# Mutations in an antibody Fv designed against ErpA

The target is the iron-sulfur cluster insertion protein ErpA from Escherichia coli.

Target sequence: MSDDVALPLEFTDAAANKVKSLIADEDNPNLKLRVYITGGGCSGFQYGFTFDDQVNEGDMTIEKQGVGLVVDPMSLQYLVGGSVDYTEGLEGSRFIVTNPNAKSTCGCGSSFSI

Starting Fv, with heavy (HC) and light (LC) chains each numbered sequentially: VH: QVQLVQSGAEVKKPGSSVKVSCKASGGSFSSSIIHWVRQAPGQGLEWMGIIVPIVDFTYYNQRFKGRVTITADESTSTAYMELSSLRSEDTAVYYCARHYYDLDSFELETVWGQGTLVTVSS VL: DIVMTQTPLSLSVTPGQPASISCRSSQSFLSEYASKKLHWYLQKPGQSPQLLIYEVSNRASGVPDRFSGSGSGTDFTLKISRVEAEDVGVYYCMQLVQYPFTFGQGTKLEIK

Backbone model:
């Protein structure tokens, strides 16, 4: 356990802090940021973000700063070697995925449900 | 453009095993999600299980009670489904189906194999 | 297991008329993530299934715009605005929300 292999996906401090702030007023301590692949949609999203309190068999979870990230195994293959981050800028603030194996990275596809 | 070619039809006796192959051609196998689905004669579709080779994930429909094994060989771009302890109700067409999210178009693409008839009879 | 219930199980339609197929899940898909894990397939006579609609409402590549999907929660609908002869076959909904993944029992579409 103390010699665990490196996680296939990084969950940054910035993302974890934002998750913590977004769920702070919720009565559900099991809420996690779910990251997933979605095709289609009006905005051309390739990564989706939502809050989910369910963990299905085969889901990968990452805990940081008392909050969790969850990814289903079908989506995980598109995230391996990358990171889930949160950025703030002139275009606004959003969760993003940085993935060295993707042809393009898109941080726009944020959706939140609390 | 990816195509899936399955192994040929088989006739099996009760209690034996069958291993159906599903070879991908015309594209990359490594980012594939492979489902196995069967269809008994005149019946609907029944999901058997899934493999996601790049993250070494498999999940089986528990109604098969551990009789199903799904594997993949990335070097040959081939997935396999093995069903053991065959019974007459296992007579069906067995399909493999590849799911792939195209990160450039944001579309889900799917391709199904042609199906493999497995007949179990005494 | 989530049971997907399709209605009707059989449908006979005059060419040019609309058709509507319902798919109801035994459990609500509680989040916007889960509600997106619903696909529709068409199996034409003698063929393998093919994807029509993915993630509730997105048409697969090459699918005519007379096909549309909608729904949320427990209730999902596939609509064909004008049925054509090539639409004959069996339509299945499929949920990928919870293992085991399950199909509806199918809706056979015929031309009158």
């Amino acid at each position: 356990m103390s010699d665990d292999v490196a996680l296939p996906l990084e969950f940054t401090d910035a993302a974890a802090n934002k998750v913590k702030s977004l769920i702070a007023d919720e009565d559900n301590p099991n809420l996690k940021l779910r990251v997933y692949i979605t095709g289609g949609g009006c905005s051309g999203f390739q990564y989706g973000f939502t809050f989910d309190d369910q963990v299905n068999e085969g889901d990968m979870t990452i805990e940081k700063q008392g909050v969790g990230l969850v990814v289903d195994p079908m989506s995980l293959q598109y995230l391996v070697g990358g990171s889930v981050d949160y950025t703030e800028g002139l275009e606004g603030s959003r969760f993003i995925v940085t993935n060295p194996n993707a042809k393009s990275t898109c941080g726009c596809g944020s959706s939140f449900s609390i | 453009q990816v195509q899936l070619v399955q192994s040929g039809a088989e006739v099996k006796k009760p209690g034996s095993s069958v291993k159906v192959s599903c070879k991908a051609s015309g594209g990359s196998f490594s980012s594939s999600i492979i489902h196995w689905v069967r269809q008994a004669p005149g019946q609907g579709l029944e999901w058997m299980g899934i493999i996601v080779p790049i993250v070494d994930f498999t999940y089986y429909n528990q109604r098969f009670k551990g009789r199903v094994t799904i594997t993949a060989d990335e070097s040959t771009s081939t997935a396999y489904m093995e069903l053991s302890s065959l019974r007459s109700e296992d007579t069906a067409v067995y399909y493999c189906a590849r799911h792939y999210y195209d990160l450039d178009s944001f579309e889900l693409e799917t391709v199904w194999g042609q199906g493999t008839l497995v007949t179990v009879s005494s | 297991d989530i049971v997907m219930t399709q209605t009707p199980l059989s449908l006979s339609v005059t060419p040019g008329q609309p058709a509507s197929i319902s798919c109801r899940s035994s459990q609500s898909f509680l989040s916007e993530y889960a509600s997106k894990k619903l696909h529709w397939y068409l199996q034409k006579p003698g063929q393998s299934p093919q994807l029509l609609i993915y993630e509730v409402s997105n048409r697969a590549s090459g699918v005519p715009d007379r096909f549309s999907g909608s729904g949320s929660g427990t209730d999902f609908t596939l609509k064909i605005s004008r049925v054509e002869a090539e639409d004959v076959g069996v339509y299945y909904c499929m949920q990928l929300v919870q293992y085991p993944f399950t199909f509806g029992q199918g809706t056979k579409l015929e031309i009158k």

All structures and outcomes described here are computational predictions, and none has been checked by experiment.

## HC Ile54Arg/LC Lys37Arg

The HC Ile54Arg/LC Lys37Arg mutant is a better predicted binder than the starting design, and both mutations are carried forward. In CDR-H2, HC Arg54 keeps the isoleucine's contact with ErpA Gln77 and adds a hydrogen bond to its backbone. In CDR-L1, LC Lys37 only grazes ErpA Ile37, whereas the arginine hydrogen-bonds to that residue's backbone. Arginine's reach and hydrogen-bond donors probably suit these exposed carbonyls, although neither mutation can be credited separately.

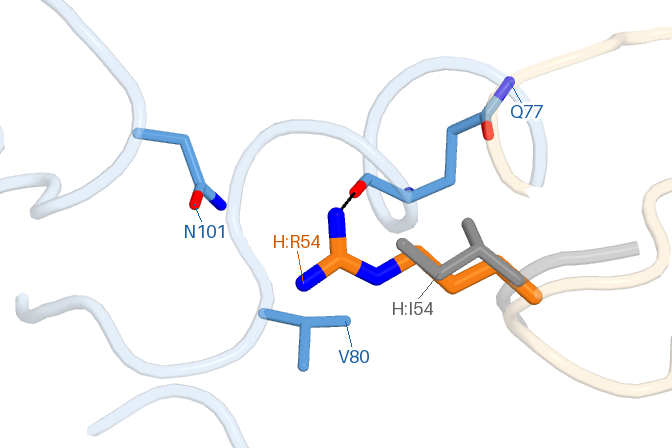
HC Ile54Arg near ErpA Gln77, Val80 and Asn101, with the old side chain in gray, the new one in orange and target residues in blue. Each close-up shows one of several predicted models, with close polar atoms joined by dashes; the text goes by what most predictions agree on, which may be fewer bonds.

## HC Arg54Met/LC Glu55Tyr

HC Arg54Met/LC Glu55Tyr is predicted to be deleterious relative to the best design so far and is discarded. HC Met54 lies against ErpA Gln77 and Val80 but cannot donate the arginine's hydrogen bond. In CDR-L2, LC Tyr55 trades the glutamate's bond to the ErpA Gly39 backbone for one to Ile37. It also covers ErpA Thr38 and Gly39, which HC Tyr101 no longer contacts. Crowding at this loop, the change at HC position 54, or both could be responsible.

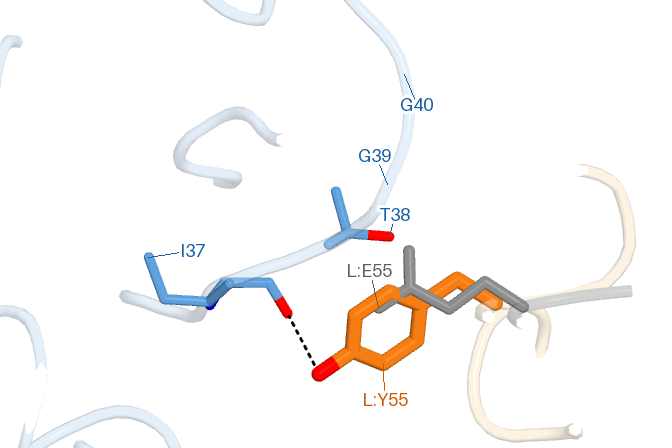
LC Glu55Tyr beside ErpA Ile37, Thr38, Gly39 and Gly40.

## LC Glu32Asp

LC Glu32Asp is predicted to be neutral and is not kept. The CDR-L1 glutamate only skims ErpA Tyr36, Thr50 and Ser113, while the shorter aspartate keeps the same charge and hydrogen-bonds to Ser113. Elsewhere, HC Arg54 loses its bond to the ErpA Gln77 backbone, which may offset any gain.

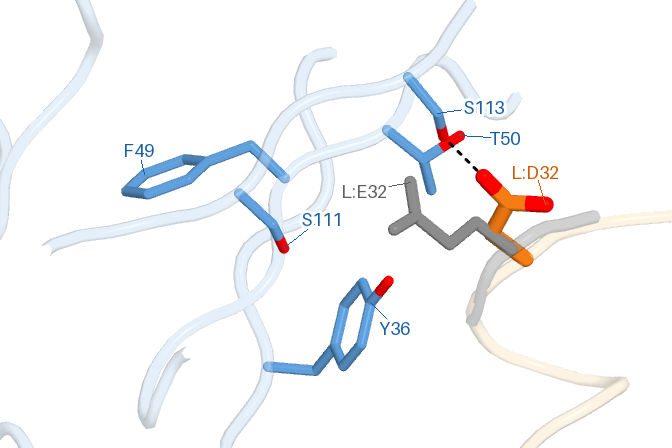
LC Glu32Asp with ErpA Tyr36, Thr50 and Ser113.

## HC Phe57Lys/Phe106Gly

Predicted binding is essentially unchanged by HC Phe57Lys/Phe106Gly, which is set aside. The lysine gives up the CDR-H2 ring's contacts with ErpA Gly58 and Pro73. In CDR-H3, the glycine loses contact with ErpA Cys42 and Gln46 but preserves the main-chain hydrogen bond with Gly40. Neither ring appears essential, though a new bond from HC Ser30 to ErpA Gln77 may partly compensate.

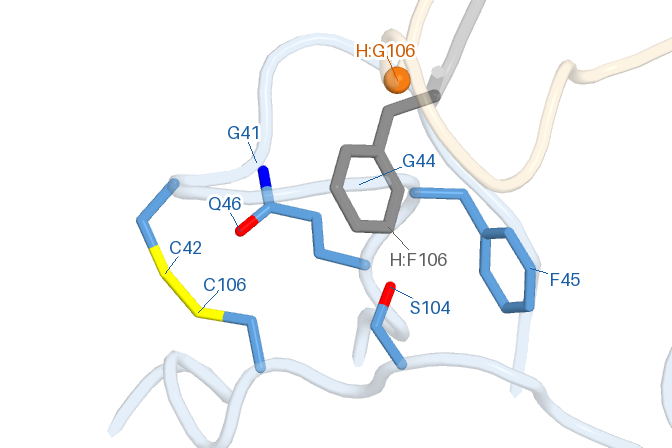
HC Phe106Gly near ErpA Gly41, Cys42, Gly44 and Gln46.

## HC Phe57Ile/Tyr59His/Ser105Gln

The HC Phe57Ile/Tyr59His/Ser105Gln mutant is a comparable predicted binder, so the best design so far stands. HC Ile57 still reaches ErpA Pro73 but not Gly58. HC His59 rests against ErpA Glu57 without the tyrosine's hydrogen bond, and HC position 105 stays at the fringe of ErpA Gly41. This edge of CDR-H2 seems to tolerate smaller side chains.

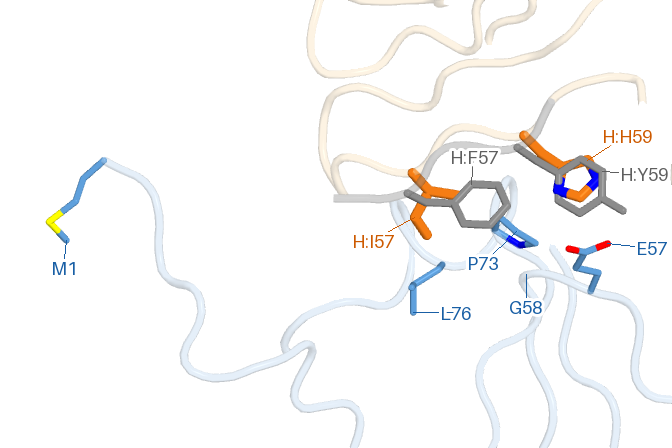
HC Phe57Ile/Tyr59His with ErpA Glu57, Gly58, Pro73 and Leu76.

## HC Arg54Tyr/Asp56Asn/Asp104Ile

Together, HC Arg54Tyr/Asp56Asn/Asp104Ile are predicted to be neutral, and none is retained. HC Tyr54 lacks the arginine's bond to the target backbone but spreads over ErpA Gln77, Val80, Phe112 and Ile114, so broader packing may substitute for it. HC Ile104 forfeits the aspartate's salt bridge with ErpA Lys103. HC position 56 has little contact with the target as either residue.

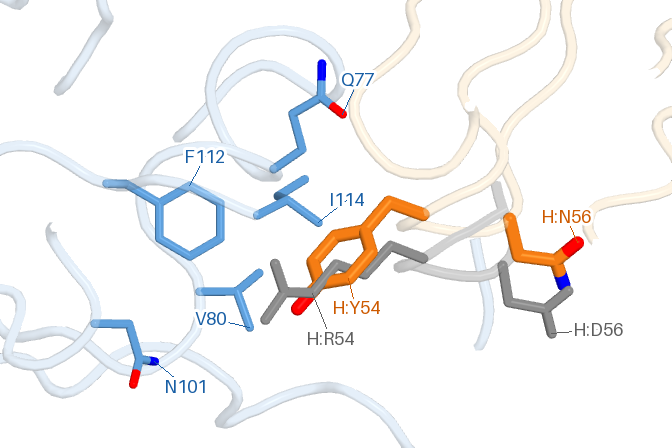
HC Arg54Tyr/Asp56Asn near ErpA Gln77, Val80, Phe112 and Ile114.

## HC Asp104Gln

The single mutation HC Asp104Gln has a neutral predicted effect and is not adopted. Removing this CDR-H3 charge replaces the salt bridge to ErpA Lys103 with a contact to Ile114. The salt bridge therefore seems dispensable, as is common for ion pairs that must compete with water.

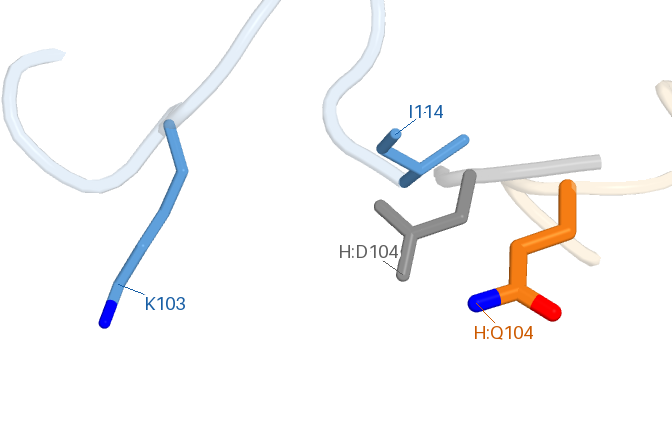
HC Asp104Gln with ErpA Lys103 and Ile114.

## HC Ser31Asn/Ser32Leu

HC Ser31Asn/Ser32Leu gives neither a better nor a poorer predicted binder and is dropped. In CDR-H1, HC residue 31 bonds to ErpA Gln77 through its own backbone, which asparagine does as serine did. HC residue 32 only brushes the same glutamine before and after. Neither new side chain gains a partner, which plausibly explains the lack of change.

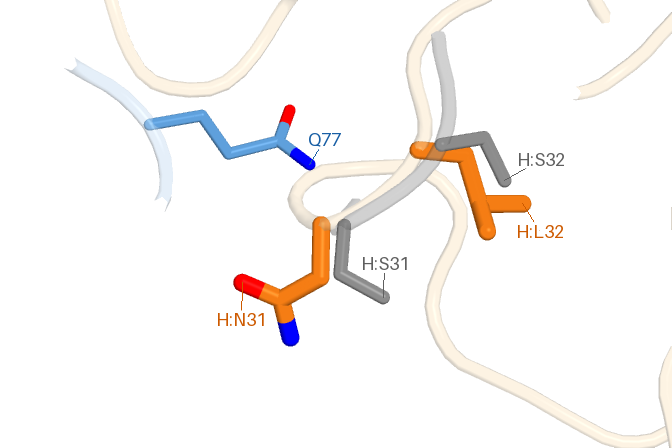
HC Ser31Asn/Ser32Leu beside ErpA Gln77.

## HC Tyr59Lys/LC Tyr33His/LC Tyr54Gln

The HC Tyr59Lys/LC Tyr33His/LC Tyr54Gln mutant is a far poorer predicted binder and is rejected. Beforehand, HC Tyr59 hydrogen-bonds to ErpA Glu57, and LC Tyr33 lies against ErpA Arg34 and Tyr36 while bonding to Asp72. The framework residue LC Tyr54 covers ErpA Gly39 and Gly40 and bonds to the latter's backbone.

The mutant cannot be placed reliably on the target, so its contacts are unknown. Tyrosine combines a flat surface with a polar tip, and losing it at several separate sites probably removes too much support. No single mutation can be blamed.

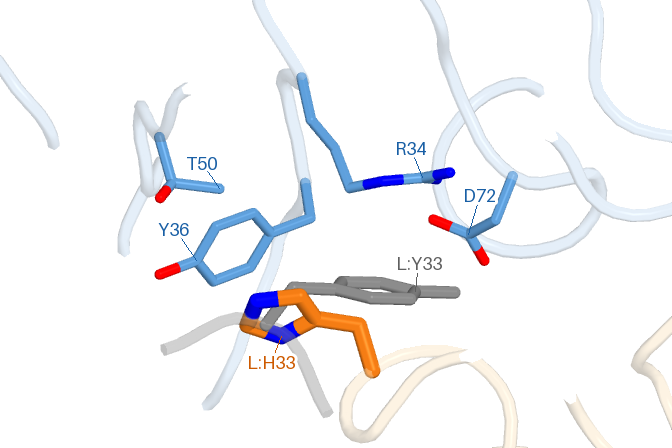
LC Tyr33His with ErpA Arg34, Tyr36, Thr50 and Asp72.

## HC Val52Leu

HC Val52Leu is predicted to be beneficial and joins the best design so far. The CDR-H2 valine contacts only ErpA Gln77, whereas leucine also reaches Pro73 and Met74 on the same helix. The longer aliphatic side chain probably fills the space against this helix more fully. Nearby, the backbones of HC Ser31 and HC Ser32 gain bonds to ErpA Tyr78 and Gln77, respectively, although LC Tyr33 loses its bond to ErpA Asp72.

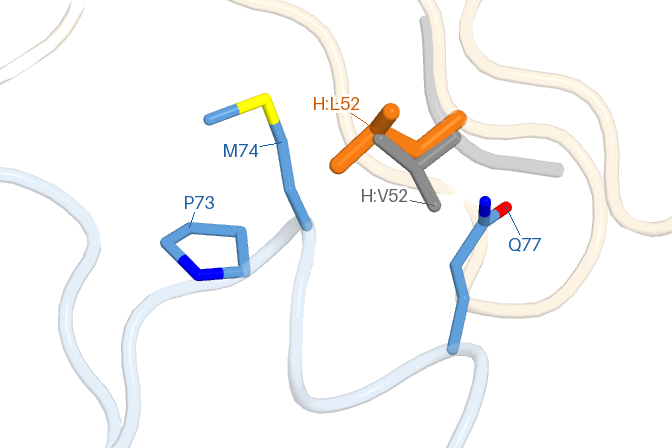
HC Val52Leu beside ErpA Pro73, Met74 and Gln77.

## HC Ser31Asp/HC Leu103Gly/LC Tyr99Thr

HC Ser31Asp/HC Leu103Gly/LC Tyr99Thr yields a slightly better predicted binder, and all three mutations are kept. HC Asp31 maintains the backbone bonds to ErpA Gln77 and Tyr78, while HC Gly103 gives up the leucine's contact with that tyrosine. In CDR-L3, LC Tyr99 has only glancing contact with ErpA Glu57 and Pro73, but threonine bonds to the Glu57 backbone through both its main chain and its hydroxyl. The smaller residue may allow a closer approach, though the gain belongs to the combination. HC Leu52 also moves from ErpA Pro73 and Met74 to Leu76.

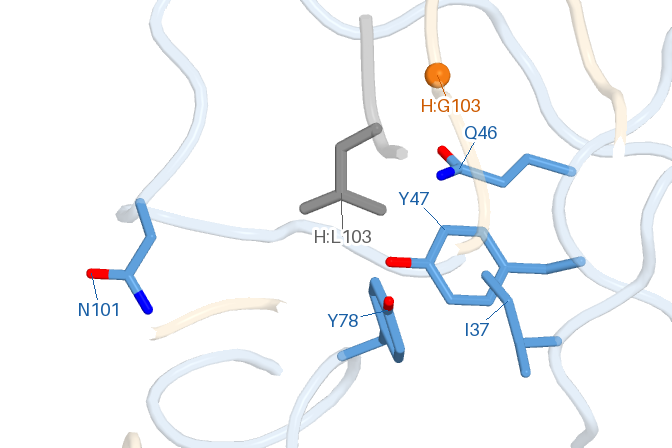
HC Leu103Gly near ErpA Ile37, Gln46 and Tyr78.

## HC His99Tyr/Tyr100Phe/Phe106Thr

The CDR-H3 combination HC His99Tyr/Tyr100Phe/Phe106Thr is predicted to be neutral and is not carried forward. Either ring at HC position 99 meets ErpA Met74, and HC position 100 remains marginal to ErpA Tyr78. HC Thr106 exchanges the phenylalanine's contacts with ErpA Gly44 and Gln46 for a main-chain bond with Gly40. As with glycine, backbone pairing seems sufficient here.

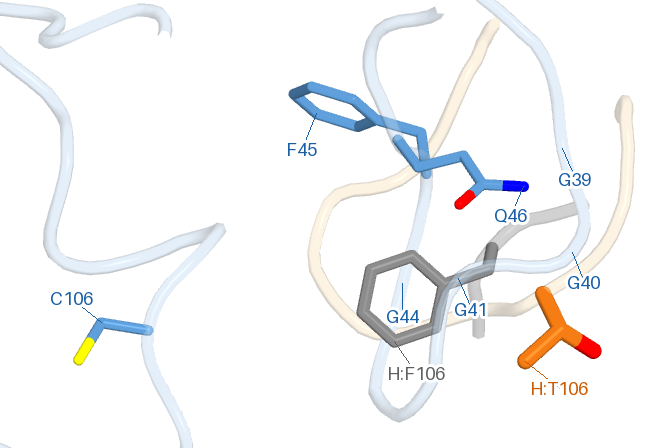
HC Phe106Thr with ErpA Gly40, Gly44, Phe45 and Gln46.

## HC Arg54Ile/HC Gly103Leu/LC Thr99Tyr

HC Arg54Ile/HC Gly103Leu/LC Thr99Tyr, which restores three starting residues, is predicted to be strongly deleterious and is discarded. HC Ile54 and LC Tyr99 still touch ErpA Gln77 and Glu57, respectively, but the hydrogen bonds at both sites disappear. HC Leu103 meets ErpA Phe45, the Fv shifts on the target, and CDR-H1 loses bonds to the helix.

An earlier design carrying HC Leu103 and LC Tyr99 is only a slightly poorer predicted binder than the best design so far. This casts suspicion on HC Ile54, but the mutations may also act jointly.

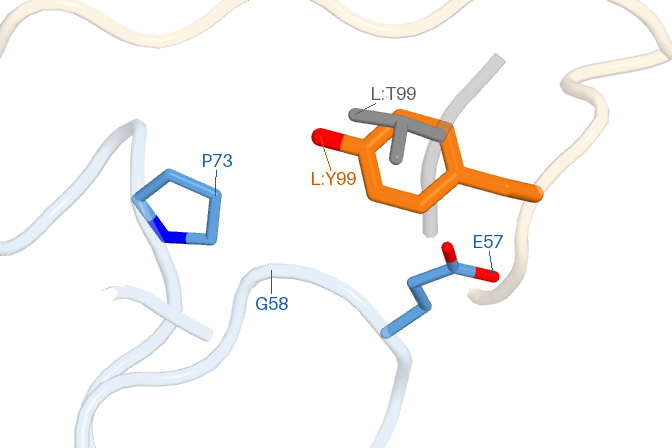
LC Thr99Tyr near ErpA Glu57, Gly58 and Pro73.

## HC Pro53Leu

HC Pro53Leu leaves predicted binding about the same, and the proline stays. It makes only faint contact with ErpA Gln77, whereas the leucine backbone hydrogen-bonds to that residue, perhaps because replacing proline frees an amide NH in CDR-H2. Losses nearby, including the contact between HC Leu52 and ErpA Gln77, may cancel the benefit.

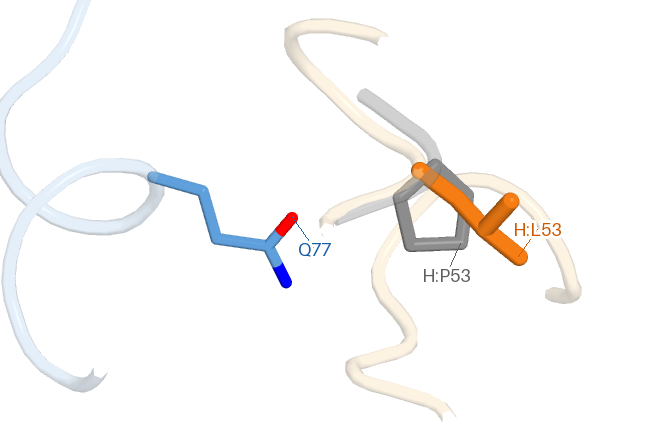
HC Pro53Leu beside ErpA Gln77.

## HC Pro53Tyr/Asp102Tyr/Glu107Gln

The HC Pro53Tyr/Asp102Tyr/Glu107Gln mutant is a similar predicted binder to the best design so far and does not replace it. HC Tyr53 gains a backbone bond to ErpA Gln77, but HC Gln107 loses the glutamate's main-chain pairing with ErpA Gly39. HC residue 102 remains peripheral, moving from ErpA Gln46 toward Ser43 and Gly44. The gains and losses apparently balance.

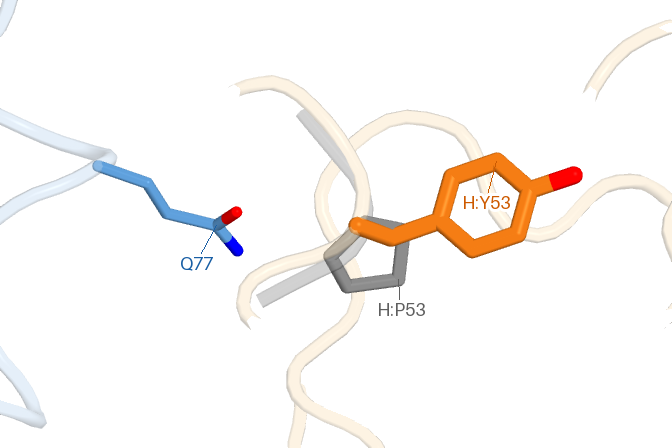
HC Pro53Tyr with ErpA Gln77.

## LC Lys36Ser

The prediction for LC Lys36Ser is neutral, so the lysine remains. The long CDR-L1 side chain spans ErpA Tyr36 and Thr38, while serine reaches only Tyr36. Neither the extra reach nor the positive charge appears to contribute much.

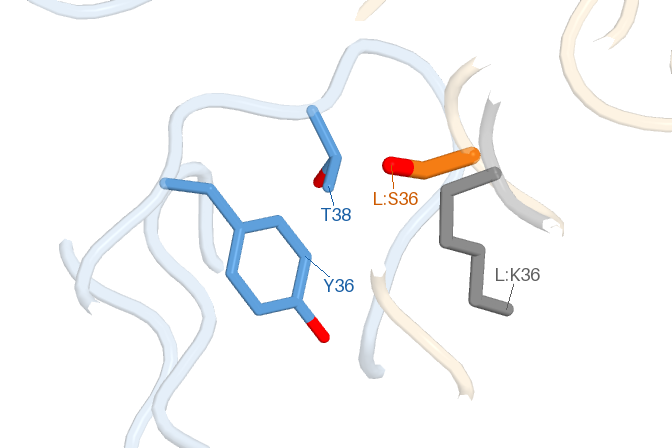
LC Lys36Ser near ErpA Tyr36 and Thr38.

## HC Pro53Ser

HC Pro53Ser is predicted to be neutral and is not kept. Like leucine and tyrosine, serine forms a backbone bond to ErpA Gln77 that proline lacks. Similar outcomes with such different residues suggest that the side chain matters little and that this bond brings no net advantage.

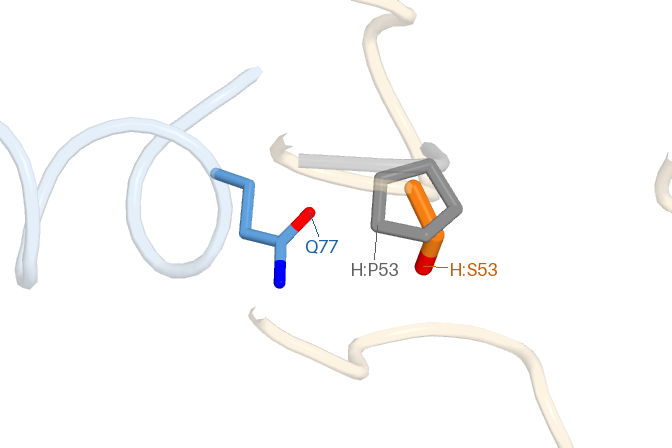
HC Pro53Ser next to ErpA Gln77.

## HC Asp31Asn

HC Asp31Asn produces a poorer predicted binder, and the aspartate is retained. Both residues bond to ErpA Gln77 and Tyr78 through their backbone, so the direct contacts do not explain the difference. Elsewhere, HC Ile33 loses contact with ErpA Tyr78, and HC His35 with ErpA Met74. Because the side chains are nearly the same shape, the negative charge may help indirectly, perhaps by positioning CDR-H1.

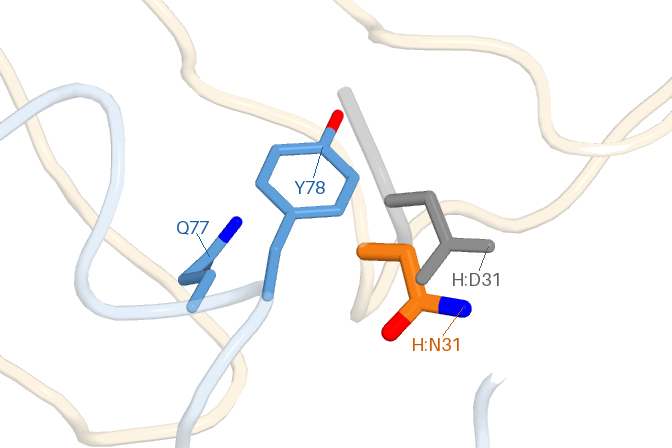
HC Asp31Asn with ErpA Gln77 and Tyr78.

## Final design

The best design overall carries HC Ser31Asp/Val52Leu/Ile54Arg/Leu103Gly and LC Lys37Arg/Tyr99Thr. It is a far better predicted binder than the starting Fv, and its interface is modelled with confidence.

Final sequence: VH: QVQLVQSGAEVKKPGSSVKVSCKASGGSFSDSIIHWVRQAPGQGLEWMGIILPRVDFTYYNQRFKGRVTITADESTSTAYMELSSLRSEDTAVYYCARHYYDGDSFELETVWGQGTLVTVSS VL: DIVMTQTPLSLSVTPGQPASISCRSSQSFLSEYASKRLHWYLQKPGQSPQLLIYEVSNRASGVPDRFSGSGSGTDFTLKISRVEAEDVGVYYCMQLVQTPFTFGQGTKLEIK

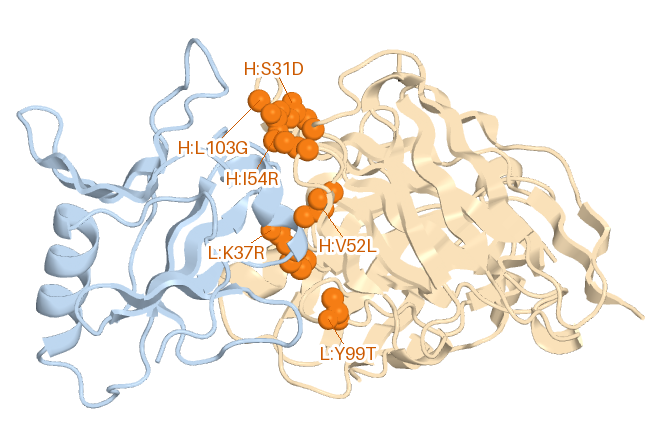
The final complex, with ErpA in pale blue, the Fv in pale orange and side chains that differ from the start as orange spheres.

## What the predictions favor against ErpA

The predictions favor a binder that surrounds the ErpA helix from Pro73 to Tyr78 with close packing and backbone hydrogen bonds. Single mutations support leucine over valine at HC position 52 and aspartate over asparagine at HC position 31. HC Ile33, HC His35, HC His99, LC Leu96 and LC Phe101 present aliphatic and ring surfaces to ErpA Met74.

Combined mutations support arginine at HC position 54, where tyrosine is also tolerated. They likewise support arginine at LC position 37, which in the final model forms a salt bridge with ErpA Asp72 and bonds to Ile37 and Ser75. A small hydroxyl-bearing residue at LC position 99 appears to suit the ErpA Glu57 backbone. HC Tyr101, LC Tyr33 and LC Tyr54 supply aromatic cover along ErpA Arg34 to Gly39.

HC positions 53, 57, 104 and 106 and LC positions 32 and 36 accept the substitutions tried without predicted gain. The predictions disfavor removing HC Tyr59, LC Tyr33 and LC Tyr54 together, neutralizing HC Asp31 with asparagine, and the combinations that place methionine or isoleucine at HC position 54 alongside bulkier residues elsewhere in the interface.